The target is azurin, a bacterial protein.

Target sequence: MSMKQYALAGLFTLMAAPAMAAECSVVVESTDQMQFNTKEIVVSKACSAVEVELKHVGQIPKAAMGHNIVIAKAEDAAGVIADSMAVGVDKDYVKADDARILAHSALIGGGESTKFSIDPAKLEKDGAYEFFCTFPGHAAMMKGVVKVTD

Starting binder sequence: DALRLFVEVFRVRARYFRMQLRQFREEEEEQRRRGNQQQQQQQRRRQRLIIRQMFRQFYRFFYYFYKLLR

This is the structural model for those sequences.
């Protein structure tokens, strides 16, 4: 490879790397079939906040097919899911003042969208984190990992 | 079609509910062995609230599809 090729590849890499490392927003879709369109949310420590937009692309109302995103340590997920189910739809199926909940969205129904922010400072790079829907029964299919990156 | 969606959602939720009831029985056995009455009462209250929410959810989902198919 010529020295000119290495110079262009190096410049291209520098231009691409900052753009990829600066991605601080994500859109997650959810459906009437109780699915998220991803199993992973990436949270970069380079971001001061990661904005997540949750979209419900179905038609069924919140009371019958509501979706949210709740984020917790993997070891806490089962307890958070169970406790949050208990509070009911009028509280968005999110237990208030649950220190195990690191971030969460509102509960939405078909055709709706909501936004929330993840604070990367609350996540350890080597930690294990999950996101899931706490609407009763949905975490069986609506669960994924939160990947922490530099 | 709407009926197939209803059946699929119902089956997934019912399977999850059955798994939750098994877990509740295991939790009751563990707390009984440990002998902590206050923790047992709190656990039972939490379990009843979850069961109530699951039955309310079955009702709301059925009612939505009943109205849609009329």
């Amino acid at each position: 490879m010529s020295m000119k090729q290495y110079a262009l590849a190096g410049l291209f890499t520098l231009m691409a790397a900052p753009a990829m490392a600066a991605e601080c927003s994500v859109v997650v879709e959810s459906t009437d079939q109780m699915q998220f369109n991803t199993k992973e949310i990436v949270v970069s420590k380079a971001c001061s906040a990661v904005e997540v937009e949750l979209k419900h692309v179905g038609q069924i109302p919140k009371a019958a097919m509501g979706h949210n995103i709740v984020i917790a340590k993997a070891e806490d997920a089962a307890g958070v899911i169970a406790d949050s189910m208990a509070v009911g739809v009028d509280k968005d199926y999110v237990k208030a003042d649950d220190a195990r909940i690191l971030a969460h969205s509102a509960l939405i129904g078909g055709g709706e969208s909501t936004k929330f922010s993840i604070d990367p400072a609350k996540l350890e790079k080597d930690g294990a984190y999950e996101f899931f829907c706490t609407f009763p029964g949905h975490a069986a299919m609506m669960k994924g990992v939160v990947k922490v990156t530099d | 079609d709407a009926l197939r969606l209803f059946v699929e959602v119902f089956r997934v939720r019912a399977r999850y509910f059955r798994m939750q009831l098994r877990q509740f029985r295991e939790e009751e056995e563990e707390q009984r062995r440990r002998g902590n009455q206050q923790q047992q009462q709190q656990q039972r209250r939490r379990q009843r609230l979850i069961i109530r929410q699951m039955f309310r959810q079955f009702y709301r989902f059925f009612y939505y599809f009943y109205k849609l198919l009329r």

Every binding verdict here is computed from predicted structures, and neither the structures nor the outcomes are measured.

## Round 1

Is Arg13Phe + Gln57Glu + Phe61His an upgrade over the starting binder, our first reference?

Prediction: No, it's a steep downgrade. In the reference, Arg13 on the binder's first helix hydrogen-bonds to target His138 and the Ala64 backbone. On the second helix, Gln57 rests against target Phe135, and Phe61 against target Ala64. The variant cannot be placed reliably. Phenylalanine cannot supply arginine's hydrogen bonds, but any of the mutations could be responsible.

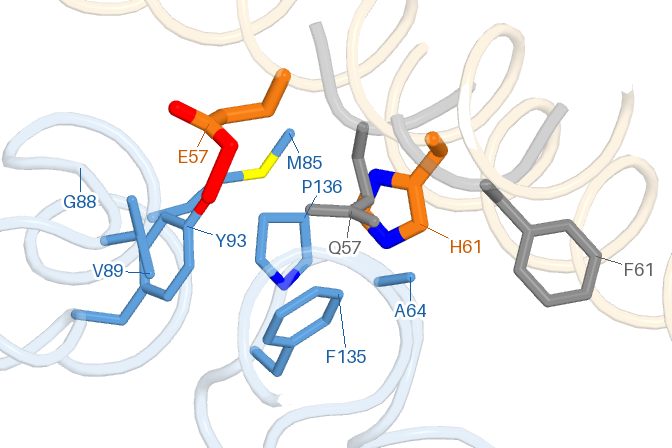
Gln57Glu and Phe61His near target Ala64, Tyr93 and Phe135, with old side chains gray, new ones orange and target residues blue. The close-ups each come from a single predicted structure, whose polar contacts are dashed; the text counts only contacts that most of the models share.

## Round 2

What verdict would you give Arg13Glu + Ile50Val + Phe65Ile for binding azurin?

Prediction: Very unfavourable; binding drops sharply. Glu13 touches target Gly137 but makes neither of arginine's hydrogen bonds. Val50 trades target Ala82 for Met85, and Ile65 loses phenylalanine's contact with target Ile60. Both the polar and nonpolar losses may matter.

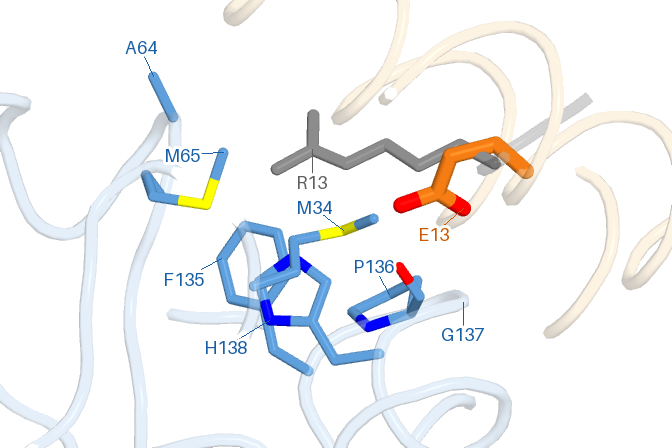
Arg13Glu near target Ala64, Gly137 and His138.

## Round 3

If Tyr16Leu were built, would it beat the reference at binding?

Prediction: Probably not; it would fall far short. On the first helix, tyrosine spans target Met85, Gly137 and Ala140, whereas leucine reaches only Met34. Binder Arg13 also loses its bond to target His138. In this setting, the smaller side chain seems to leave the patch poorly covered.

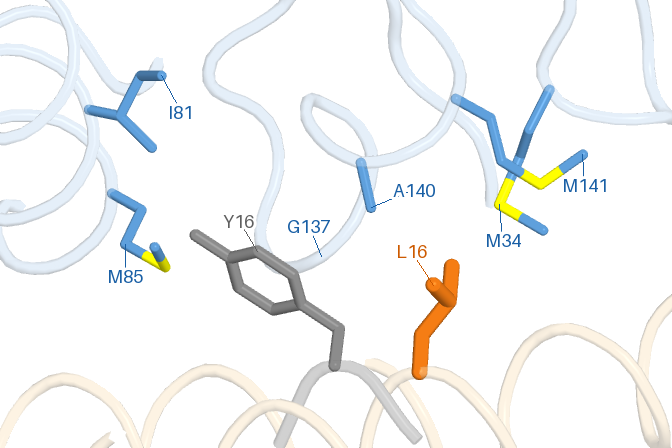
Tyr16Leu among target Met34, Met85, Gly137 and Ala140.

## Round 4

Is Arg13Met + Gln31Leu + Phe61Leu an upgrade for binding?

Prediction: No, it's a major downgrade. Met13 lies against target Met34 without arginine's hydrogen bonds, and the binder shifts position. Leu61 meets target Ile60 and Met65 instead of Ala64, while position 31 stays off the interface. Each Arg13 replacement so far accompanies a large loss, though always alongside other mutations.

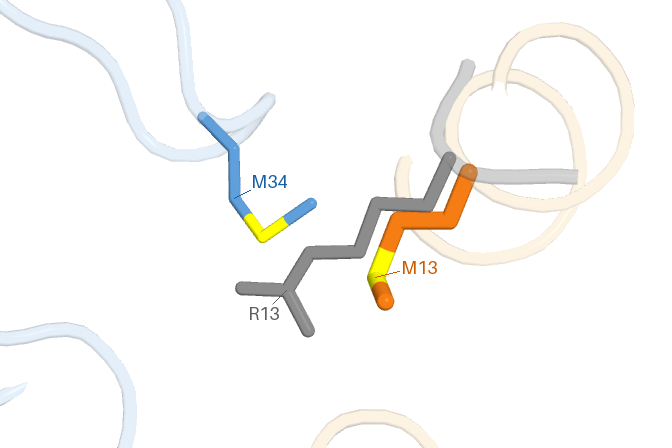
Arg13Met beside target Met34, with the old binder laid onto the new pose.

## Round 5

How would you judge Arg60Ala for binding?

Prediction: Favourable; binding goes up. Arginine, on the second helix, touches target Ala63, while alanine fits against both Ala63 and Ala64. Binder Met54 also gains target Pro136. A small, helix-friendly side chain plausibly lets the binder settle against these alanines. This variant becomes the reference.

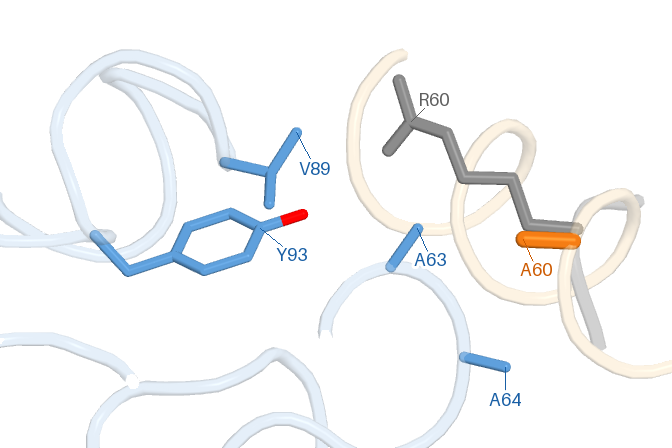
Arg60Ala beside target Ala63 and Ala64.

## Round 6

Would a Gln20Val variant outbind the reference?

Prediction: Probably not; it would trail badly. Gln20, on the first helix, only grazes target Met85, and valine makes no lasting contact. So small a contact change doesn't explain the loss, although valine's branched side chain generally suits helices less well.

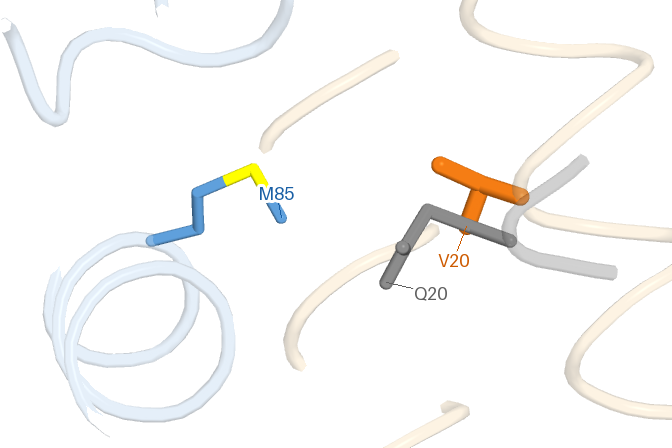
Gln20Val near target Met85.

## Round 7

Does Val9Ile + Arg46Gln + Gln57Asn upgrade binding?

Prediction: No, it's a large downgrade. On the second helix, Arg46's salt bridge to target Asp83 becomes a hydrogen bond from neutral glutamine. Ile9 keeps target Met65 but loses Met34. Asn57 retains target Phe135 and Pro136 and adds a hydrogen bond to Tyr93. The lost charge pairing is a reasonable suspect, but it isn't tested alone.

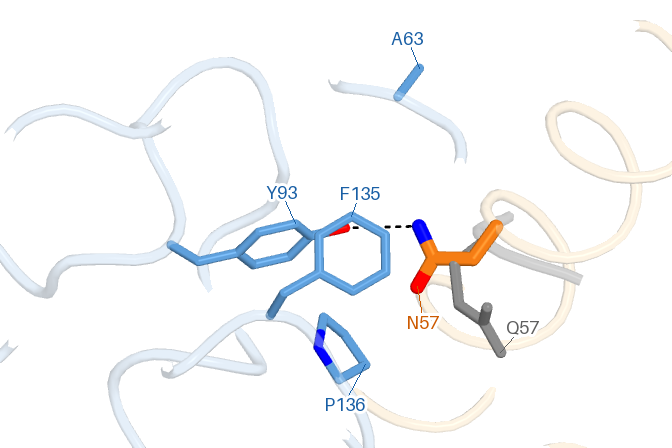
Gln57Asn near target Tyr93, Phe135 and Pro136.

## Round 8

What is your verdict on Arg46Gln + Gln53Glu + Gln57Asn?

Prediction: Unfavourable; binding goes down. The salt bridge to target Asp83 again becomes a hydrogen bond. Glu53 gives up glutamine's backbone bond to target Ala86 and bonds to Tyr93. Asn57 bonds to target Tyr93 and the Ala63 backbone. These gains apparently fail to offset the losses, which include binder Arg13's bond to target His138.

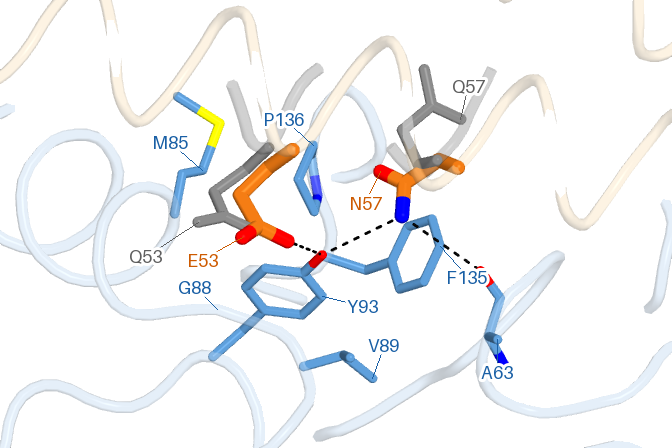
Gln53Glu and Gln57Asn around target Ala63, Tyr93 and Phe135.

## Round 9

If Arg46Gly + Leu49Tyr + Arg56Met were built, would it bind better than the reference?

Prediction: Probably not; it would fall well behind. No dependable binding position emerges. Glycine cannot pair with target Asp83 and tends to loosen helices, while tyrosine adds bulk where Leu49 meets target Ala86. Arg56 has no stable contact to lose. The individual effects cannot be separated.

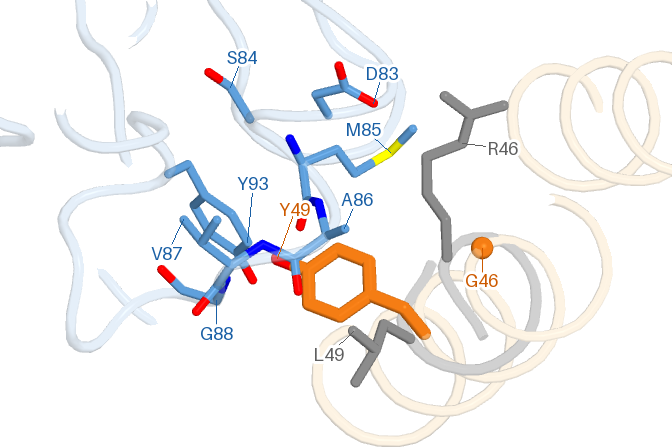
Leu49Tyr and Arg46Gly near target Asp83 and Ala86, with the variant laid onto the earlier design's pose.

## Round 10

Is Tyr16Leu + Gln53Glu + Gln57Asn an upgrade over the reference?

Prediction: Yes, it's an upgrade. Leu16 leaves tyrosine's partners, target Met85 and Gly137, for Met34 and Met141, a good nonpolar match. Glu53 and Asn57 both hydrogen-bond to target Tyr93, and Asn57 also bonds to the Ala63 backbone. Unlike in round 8, binder Arg46 keeps its salt bridge.

Tyr16Leu alone fares badly in round 3, before Arg60Ala, so its effect seems to depend on its surroundings. Credit belongs to the combination, which becomes the reference.

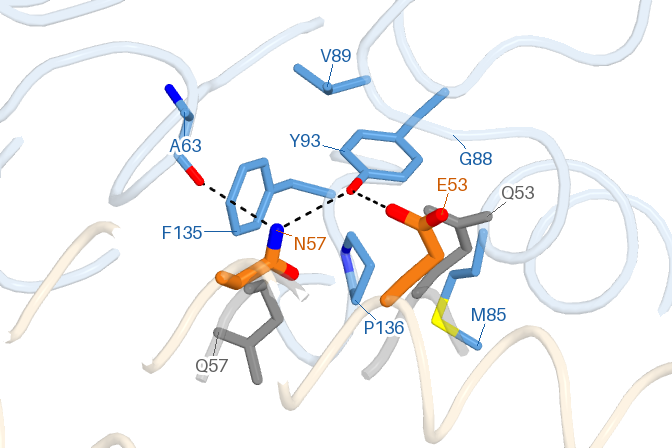
Gln53Glu and Gln57Asn near target Ala63, Gly88, Tyr93 and Phe135.

## Round 11

What verdict does Val9Ile earn for binding?

Prediction: Neutral; binding is about flat. Valine, on the first helix, only brushes the target. The longer isoleucine presses against target Asp32 and Met65, but binder Leu5 loses target Gln59 and Ile60. The gains and losses may cancel, and Val9 stays.

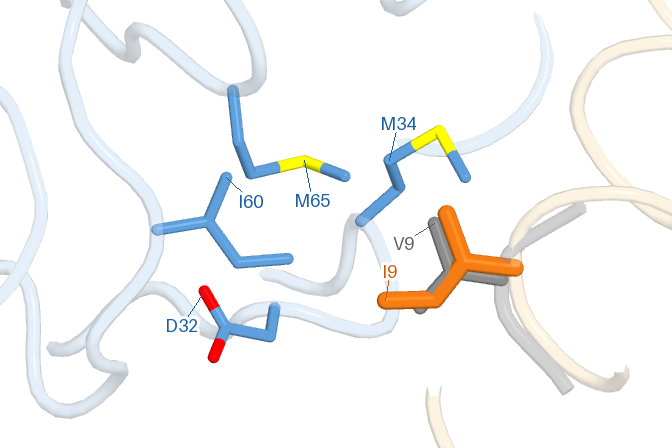
Val9Ile among target Asp32, Met34, Ile60 and Met65.

## Round 12

Would Ala14Ile + Phe61Leu + Leu68Lys beat the reference at binding?

Prediction: Probably not; they'd be roughly even. Leu61 sits against target Ile60 and Ala64, which phenylalanine only skims. Lys68 adds a hydrogen bond to target Gln59, and position 14 remains off the interface. The added contacts bring no clear benefit, so none of these mutations is kept.

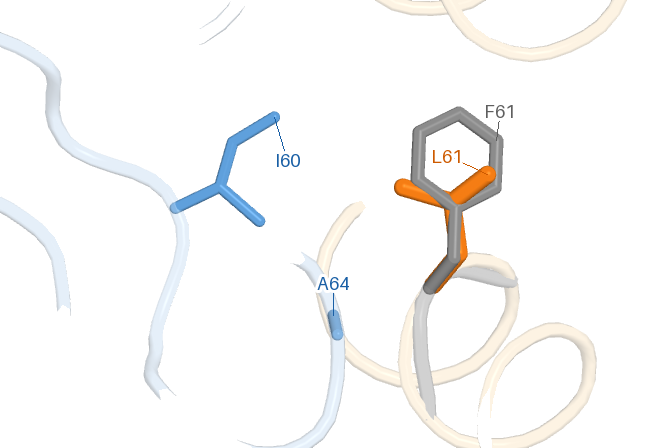
Phe61Leu beside target Ile60 and Ala64.

## Round 13

Is Phe61Leu on its own an upgrade?

Prediction: No, it's a sideways move. Leucine again meets target Ile60 and Ala64 more fully, and binder Val9 and Arg13 gain target Met65 and Met34, respectively. An aromatic ring appears unnecessary here, but replacing it earns nothing.

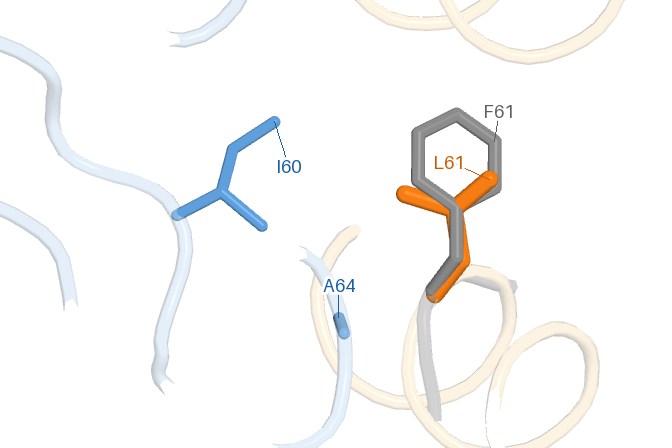
Phe61Leu, as a single mutation, against target Ile60 and Ala64.

## Round 14

How would you rate Phe61Val for binding?

Prediction: Neutral; binding hardly moves. Valine contacts target Ala64 alone. Binder Arg13 switches its backbone partner from target Ala64 to Pro136, and Asn57 loses its bond to target Ala63. Position 61 seems to tolerate smaller nonpolar side chains, and the reference stands.

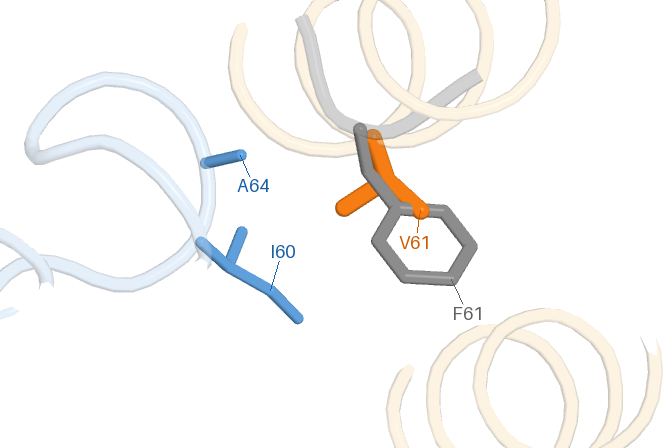
Phe61Val near target Ile60 and Ala64.

## Round 15

If Leu16Gln + Arg46Ile + Phe61Trp were built, would it outbind the reference?

Prediction: Probably not; it would fall far short. The model finds no convincing placement. Glutamine brings a polar group to the site between target Met34 and Met141, isoleucine cannot form a salt bridge with Asp83, and tryptophan may crowd Ile60 and Ala64. Any of these could contribute.

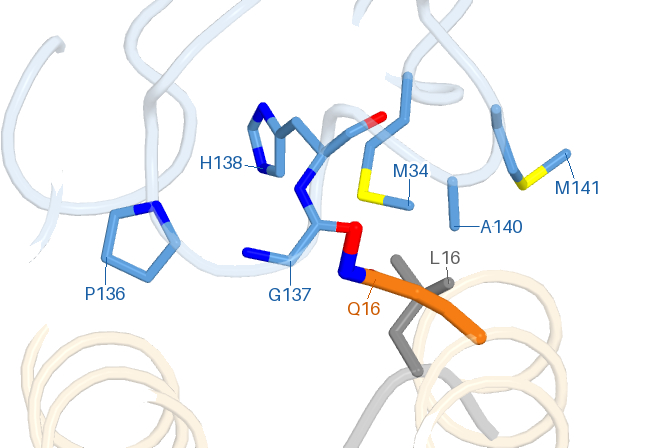
Leu16Gln near target Met34 and Met141.

## Round 16

Is Glu53Ile an upgrade for binding?

Prediction: No, it's a severe downgrade. Glu53 lies against target Gly88 and Tyr93 and hydrogen-bonds to the tyrosine. With isoleucine, the binding position becomes uncertain. Since glutamine and glutamate can both hydrogen-bond here, this single mutation suggests that the site needs a polar tip.

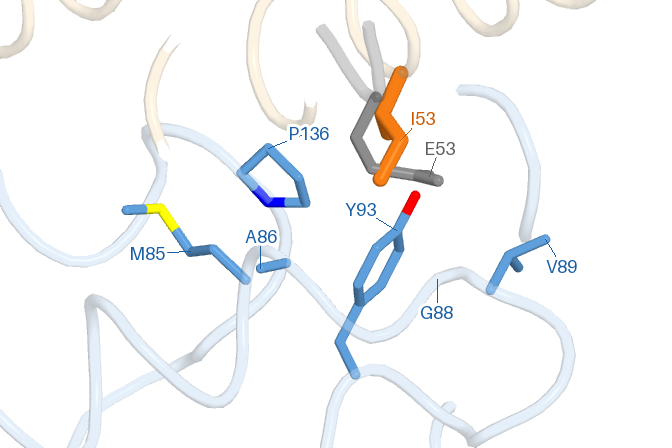
Glu53Ile near target Gly88 and Tyr93, with the variant laid onto the earlier design's pose.

## What azurin wants from a binder

The best design comes from round 10 and carries Tyr16Leu + Gln53Glu + Gln57Asn + Arg60Ala. It is predicted to bind far better than the start, with a confidently modelled interface.

Final binder sequence: DALRLFVEVFRVRARLFRMQLRQFREEEEEQRRRGNQQQQQQQRRRQRLIIREMFRNFYAFFYYFYKLLR

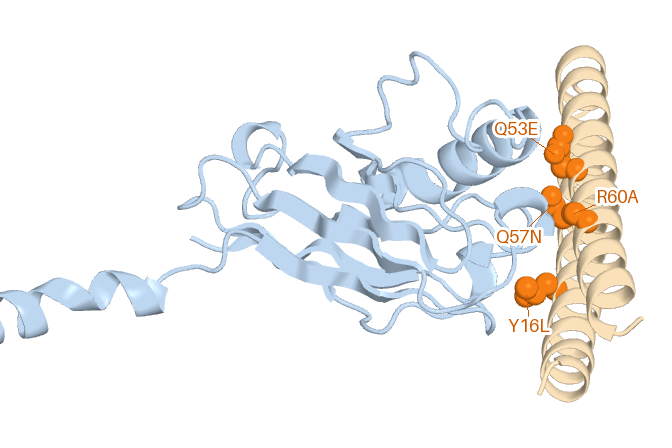
The final complex, with the target pale blue, the binder pale orange and side chains that differ from the start as orange spheres.

The predictions favour nonpolar packing supported by well-placed polar groups. On the binder's first helix, Val12 and Leu16 cover target Met34 and Met141, although leucine succeeds only in combination. On the second, Leu49 and Ile50 meet target Ala86, Met54 meets Pro136, and Tyr64 and Phe65 meet Ile60. Position 60 does better with small alanine than with arginine against target Ala63 and Ala64.

The favoured polar groups are binder Glu53 and Asn57 bonding to target Tyr93, Arg13 bonding to the target backbone, and Arg46 pairing with target Asp83. Every variant replacing either of those arginines loses predicted binding, though none changes one alone.

The predictions argue against isoleucine at binder position 53, valine at 20, and Tyr16Leu without supporting changes. Exchanging valine for isoleucine at 9, or phenylalanine for leucine or valine at 61, is tolerated, but the added contacts bring no predicted gain.